Designing a minibinder for integration host factor subunit beta

The site on bacterial integration host factor subunit beta poses a problem of mixed chemistry. Aliphatic and aromatic side chains spread across its helices and strands, with charged and polar groups close by, so a binder has to cover the greasy surface while leaving those groups a partner or access to water. The starting design is a helical minibinder of 92 residues. All structures and effects described here are computed predictions, and none has been confirmed by experiment.

Target sequence: MTKSEIINILARKQSHLSSKDIELSVKILLDQISDTLTSGERIEIRGFGSFSLHHRTARKGRNPKTGEQVQLSPKHVPHFKPGKEMRERVNENKDKYPIQD

Starting binder sequence: GNEEIGKIAFEQFAEIFKELLKKAKDPEDRKIALNAAKSFFKFLKSLLKKAKNPKKKLALEVLKDIAQVMLESFGVSKEEAEKILEEVFGDS

Mutations are always in the binder. Each mutant is made from the current lead and compared with it, beginning with the starting design.

1. A14F+A59H makes predicted binding weaker. In binder helix 1, Phe14 rests against target Met1, which alanine only grazes. In helix 3, His59 keeps alanine's contacts with target Ser25 and Ile28, adds Leu24 and hydrogen-bonds to Ser25. However, binder Glu11 loses its hold on target Thr2 and Lys3. The added bulk may displace helix 1, though neither mutation can be blamed alone.

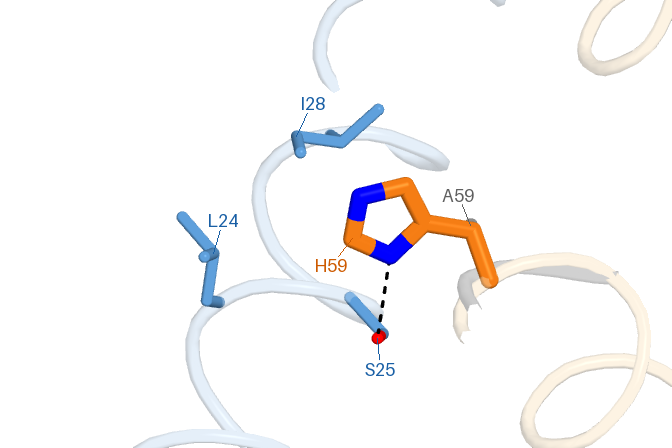
A59H with target Leu24, Ser25 and Ile28, showing the old side chain in gray, the new one in orange and the target's residues in blue. Each close-up shows one of several predicted models, with close polar atoms joined by dashes; the text goes by what most predictions agree on, which may be fewer bonds.

2. D65E leaves predicted binding about the same, and the starting design remains the lead. Asp65, in binder helix 3, lies against target Gln14. The longer glutamate keeps that contact and adds a hydrogen bond, which may do little more than replace one with water.

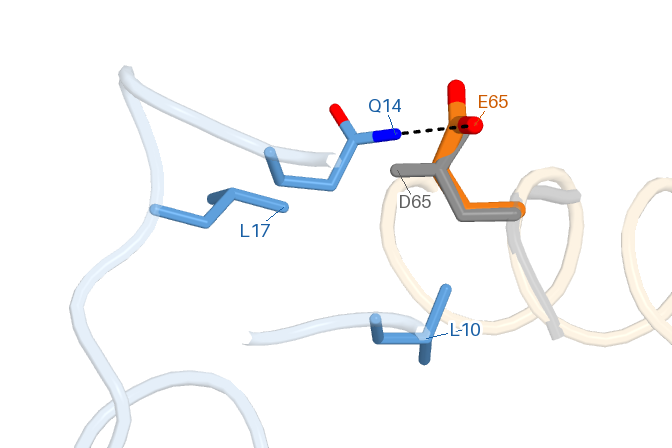
D65E beside target Leu10, Gln14 and Leu17.

3. E3Q+E11R is expected to hurt binding. In binder helix 1, Gln3 removes a negative charge near target Asp31 and hydrogen-bonds to target Lys3. Arg11 only brushes target Asp101, whereas Glu11 touches target Thr2 and bonds to the Lys3 backbone. Binder Phe10 also loses target Ile6 and Leu30. These losses plausibly outweigh any relief of repulsion.

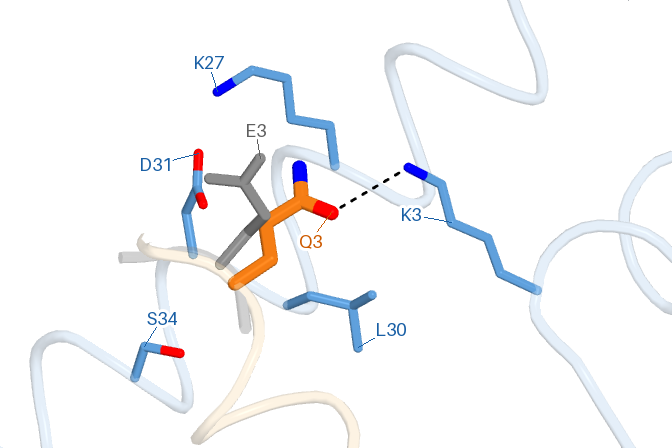
E3Q among target Lys3, Lys27, Leu30 and Asp31.

4. K23N has no appreciable effect on predicted binding and is not kept. In binder helix 1, lysine's contact with target Lys96 gives way to a hydrogen bond between asparagine and target Asn93. The exchange along this target loop appears to be an even one.

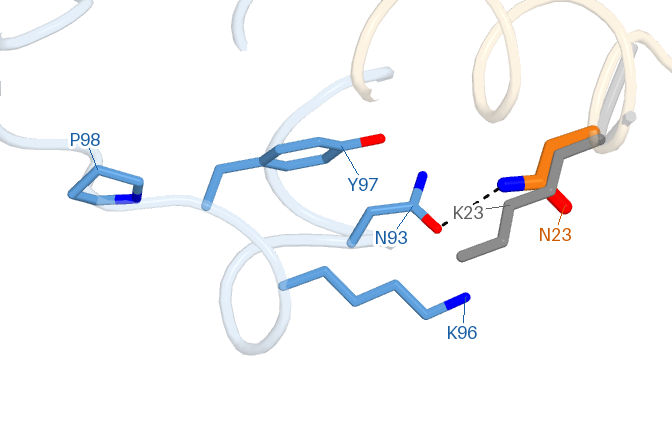
K23N near target Asn93, Lys96 and Tyr97.

5. With D65I, the design is less likely to bind, by the model. Isoleucine retains the contact with target Gln14 and adds Leu10, while the distant backbone hydrogen bond from binder Gly6 to target Ser34 disappears. A branched, nonpolar side chain may suit this partly polar spot poorly, but the local contacts do not clearly explain the result.

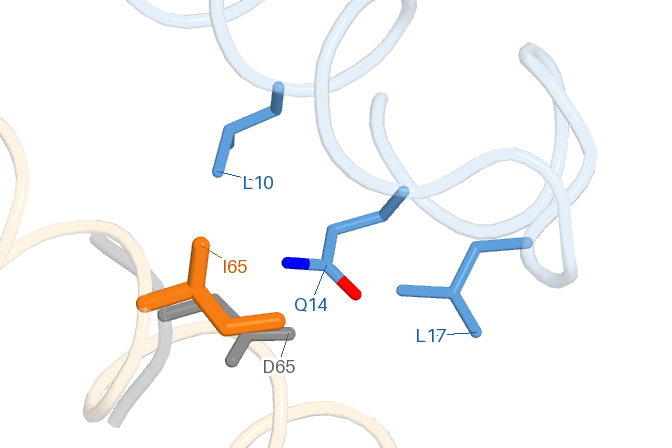
D65I with target Leu10, Gln14 and Leu17.

6. S39N is predicted to boost binding, and this mutant becomes the current lead. Both serine and asparagine, in binder helix 2, hydrogen-bond to the backbone of target Arg46, and nearby binder Phe43 now also reaches target Ile45. The longer amide may preserve the bond at a spacing that lets the helix settle better against the hydrophobic strand.

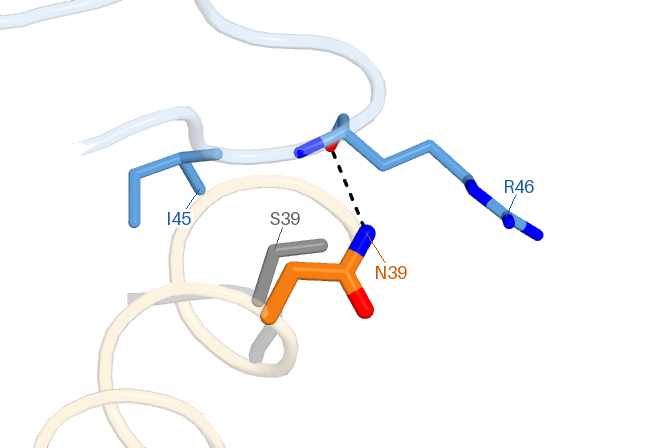
S39N next to target Ile45 and Arg46.

7. Predicted binding is much weaker with L44K. Leu44, in binder helix 2, nestles against target Leu29 and Ile33. Lysine still touches both and bonds to the Leu29 backbone, but binder Leu47 and Leu48 lose target Ile33 and Ile28, respectively. The likely cost is burying a charge among hydrocarbons, where a backbone bond cannot make up for lost hydration.

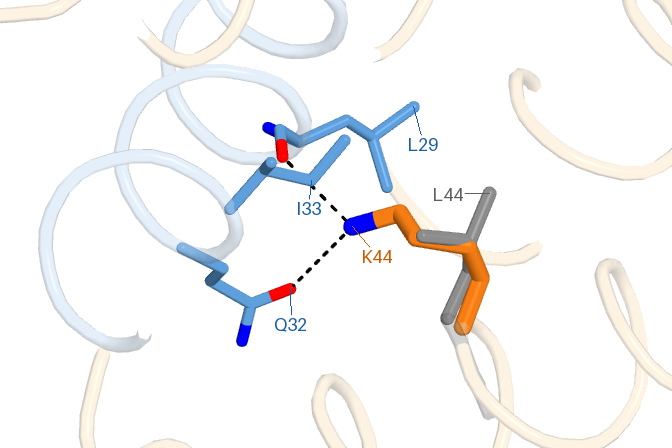
L44K with target Leu29, Gln32 and Ile33.

8. G6M+I32N makes the design far less likely to bind, by the model. In the lead, Gly6 of helix 1 forms a backbone hydrogen bond with target Ser34, and Ile32 of helix 2 leans on target Arg89. The mutant cannot be placed reliably on the target, so its contacts are unknown. Crowding at position 6 and loss of nonpolar surface at 32 are both possible causes.

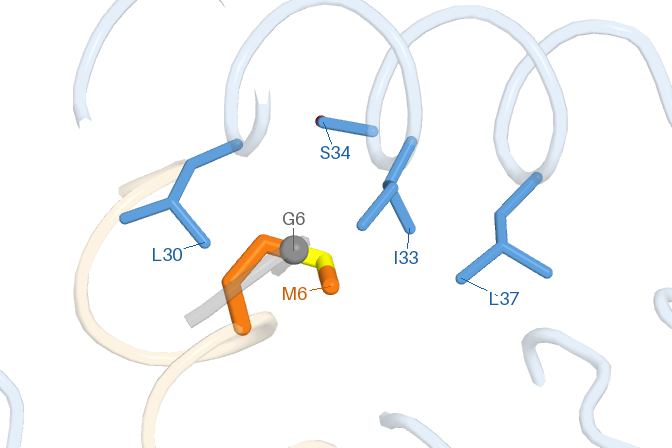
G6M with target Leu30, Ile33, Ser34 and Leu37.

9. E19V+I32E is predicted to diminish binding. Position 19, in binder helix 1, has no consistent target contact as either residue. Glu32 replaces isoleucine's packing against target Arg89 with a salt bridge. That ion pair may be worth less than the packing, or valine, a poorer helix former than glutamate, may unsettle the binder itself.

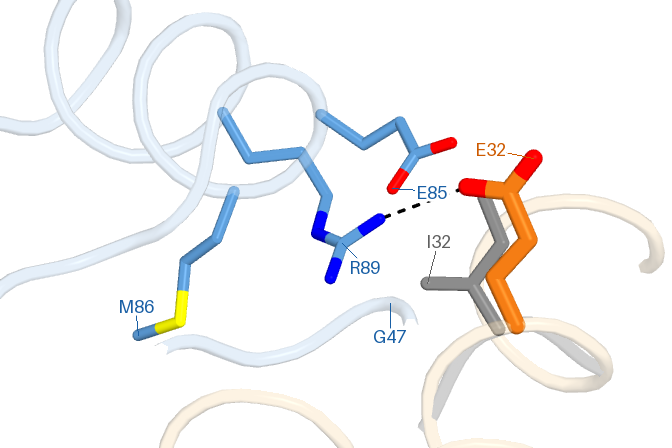
I32E near target Glu85, Met86 and Arg89.

10. G6M+K23Q is expected to hurt binding severely. Met6 presses against target Leu30, Ile33 and Ser34, but glycine's backbone bond to Ser34 is gone, and binder Glu3 loses target Leu30. Gln23 touches target Asn93, where this lead's lysine has no steady partner. Both mutants carrying G6M fall sharply, which suggests that methionine holds helix 1 too far from the target, although it is not tested alone.

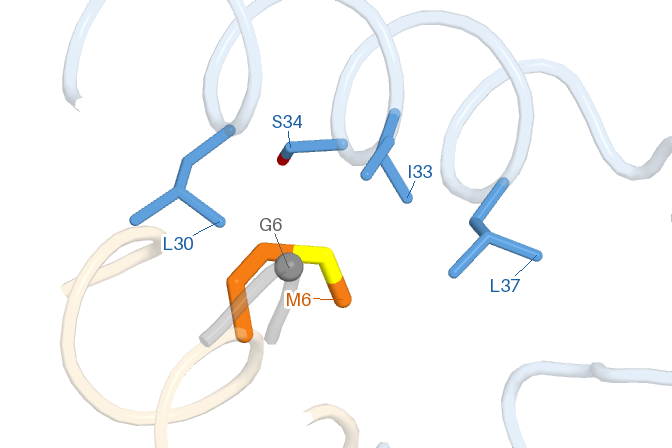
G6M facing target Leu30, Ile33, Ser34 and Leu37.

11. E3D+L58I gives weaker predicted binding. Asp3 keeps the salt bridge to target Lys3 and stays near the like charge of Asp31, but lacks Glu3's backbone bond to target Ser34. In binder helix 3, Ile58 gives up leucine's contact with target Asp21 and only skims Leu17 and Ser25. Even conservative mutations alter reach and branching, and either could be responsible here.

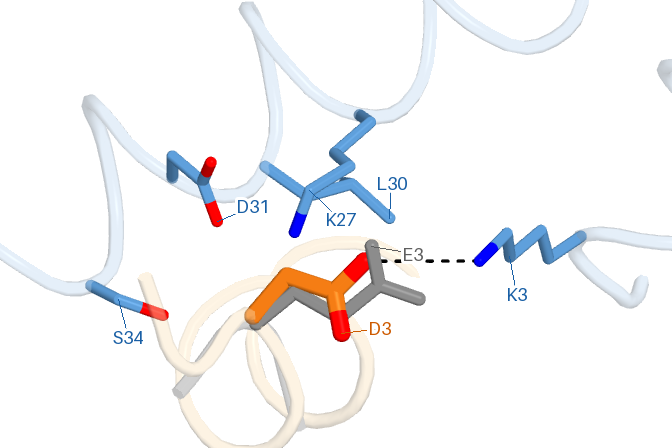
E3D among target Lys3, Leu30, Asp31 and Ser34.

12. The model rates E3Y+I32F as less likely to bind. Tyr3 lies across target Lys3, Lys27, Leu30 and Asp31, forfeiting glutamate's salt bridge to Lys3. Phe32 extends isoleucine's contact with target Arg89 to Gly47, Glu85 and Met86, while binder Phe43 loses target Ile45. The extra aromatic surface apparently does not repay the lost interactions.

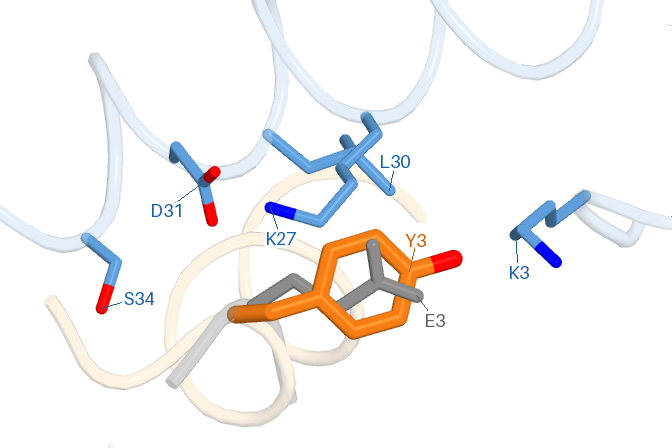
E3Y with target Lys3, Lys27, Leu30 and Asp31.

13. Predicted binding is stronger with A9V+D65E, and both mutations join S39N in the current lead. In binder helix 1, Val9 keeps alanine's contacts with target Phe51 and Pro78 and adds Ile33, probably filling spare hydrophobic space. Where Asp65 only grazes target Leu10 and Leu17, Glu65 forms a salt bridge with target Lys13, which binder Glu72 relinquishes. The neutral result for D65E in mutant 2 points toward valine, but the lead and glutamate's partner differ there, so the credit stays with the pair.

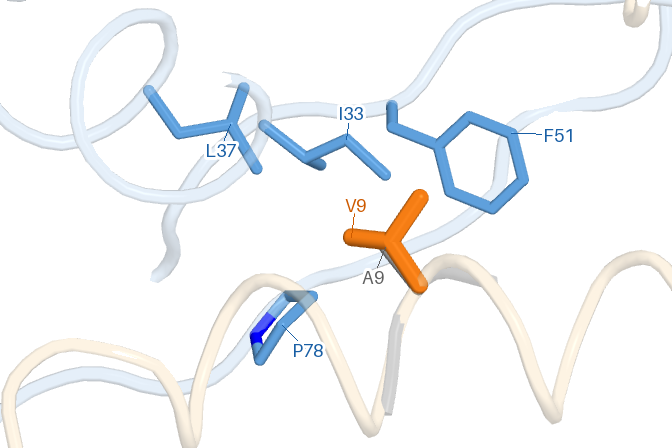
A9V with target Ile33, Leu37, Phe51 and Pro78.

14. K7Y is predicted to diminish binding. In binder helix 1, tyrosine keeps lysine's contact with target Lys3 and adds Leu30. Meanwhile, binder Gly6 loses its bond to target Ser34, and binder Phe10 and Glu11 lose target Leu30 and Thr2, respectively. The rigid ring seems to gain its place at its neighbors' expense.

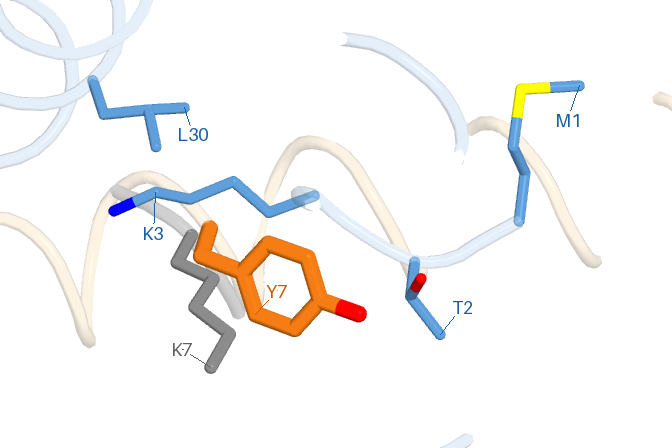
K7Y beside target Met1, Thr2, Lys3 and Leu30.

15. E3Y+E11L is expected to hurt binding. Tyr3 trades the salt bridge with target Lys3 for a hydrogen bond and adds contact with Lys27. Leu11 still touches target Thr2, but its side chain cannot bond to the Lys3 backbone as glutamate's does. Removing both acids from around this target lysine is a plausible cause, with their separate shares unknown.

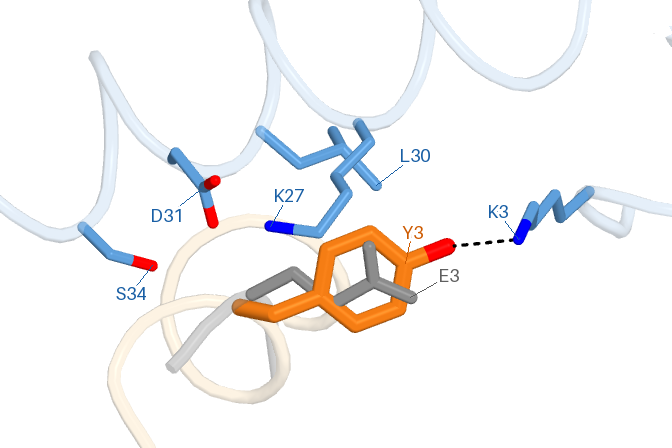
E3Y near target Lys3, Lys27 and Leu30.

16. K7Q+I32F is about as likely to bind as the current lead, by the model, and is not adopted. Gln7 retains target Lys3 and adds Leu30, without the neighboring losses seen with tyrosine, perhaps because it is slimmer and more flexible. Phe32 keeps isoleucine's contacts with target Met86 and Arg89 and adds Gly47 and Glu85.

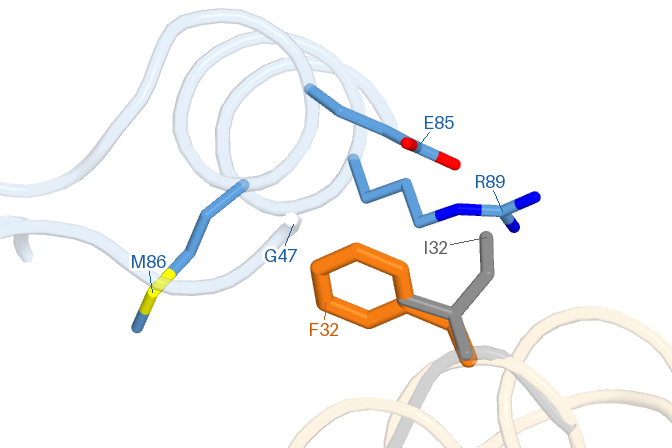
I32F with target Gly47, Glu85, Met86 and Arg89.

17. I32F alone leaves predicted binding essentially unchanged, so isoleucine stays. The ring again adds target Gly47 and Glu85, and binder Leu20 gains target Phe48, yet the wider contact brings no evident benefit. This implies that K7Q is also near neutral, and it casts suspicion on E3Y in mutant 12, albeit on an earlier lead.

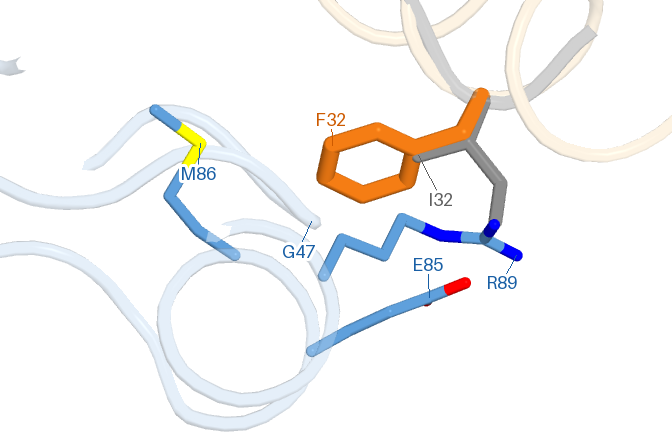
I32F among target Gly47, Glu85, Met86 and Arg89.

18. I32F+K83E is expected neither to help nor to hurt, and the lead stands. Phe32 makes the same contacts as it does alone. Position 83, in binder helix 4, has no lasting contact with the target as lysine or glutamate, which probably explains why reversing its charge matters so little.

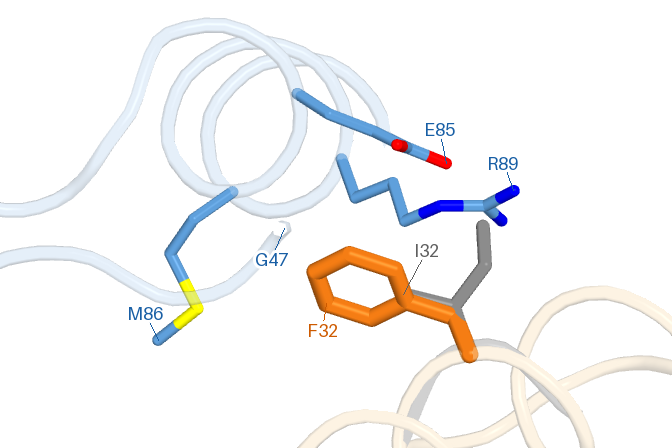
I32F beside target Gly47, Glu85, Met86 and Arg89.

19. With I32F+A36I, predicted binding holds roughly level, and neither mutation is carried forward. In binder helix 2, Ile36 keeps alanine's contact with target Phe48 and adds Gly47. Phe32 touches target Glu85, Met86 and Arg89 but here misses Gly47, so the larger side chains may simply be sharing out the same surface.

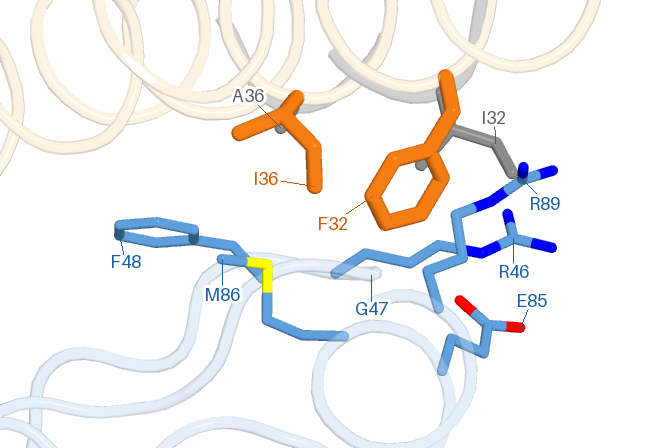
I32F+A36I with target Gly47, Phe48, Glu85, Met86 and Arg89.

The best design overall is mutant 13, which carries A9V+S39N+D65E. Its predicted binding is much stronger than that of the starting design, and its interface is modelled with confidence.

Final binder sequence: GNEEIGKIVFEQFAEIFKELLKKAKDPEDRKIALNAAKNFFKFLKSLLKKAKNPKKKLALEVLKEIAQVMLESFGVSKEEAEKILEEVFGDS

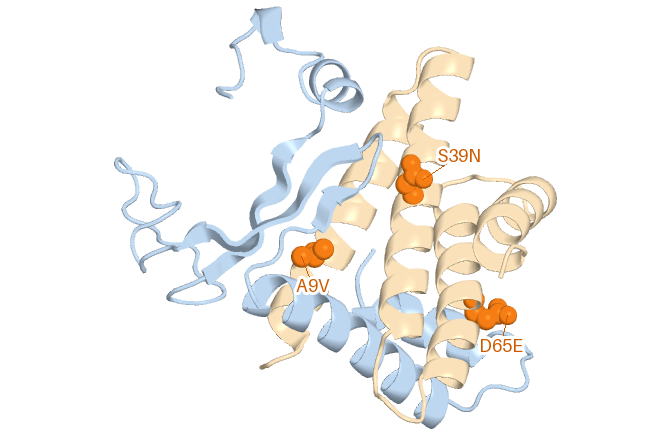
The final complex, with the target in pale blue, the binder in pale orange and the side chains that differ from the start as orange spheres.

For this target, the predictions favor a broad hydrophobic face built from three binder helices. In helix 1, Ile5, Val9, Phe10, Phe13 and Ile16 cover a target surface that includes Leu30, Ile33, Leu37, Phe48, Phe51 and Pro78. In helix 2, Phe40, Phe43, Leu44, Leu47 and Leu48 meet target Leu29, Ile33, Ile43 and Ile45. In helix 3, Val62, Ile66 and Val69 reach target Ile6, Ile9, Leu10 and Leu17. Binder position 32 accepts either isoleucine or phenylalanine against target Met86 and Arg89.

Around that face, the predictions favor polar side chains with specific partners: binder Asn39 for the backbone of target Arg46, binder Glu65 for target Lys13 (in combination with Val9), and probably glutamates at binder positions 3 and 11 for target Lys3. They argue most strongly against lysine in place of binder Leu44 and, on the evidence of paired mutations, against methionine in place of binder Gly6. Tyrosine at binder position 7 and isoleucine at 65 are also disfavored, so a larger or greasier side chain is best judged by whether the surrounding packing and hydrogen bonds survive it.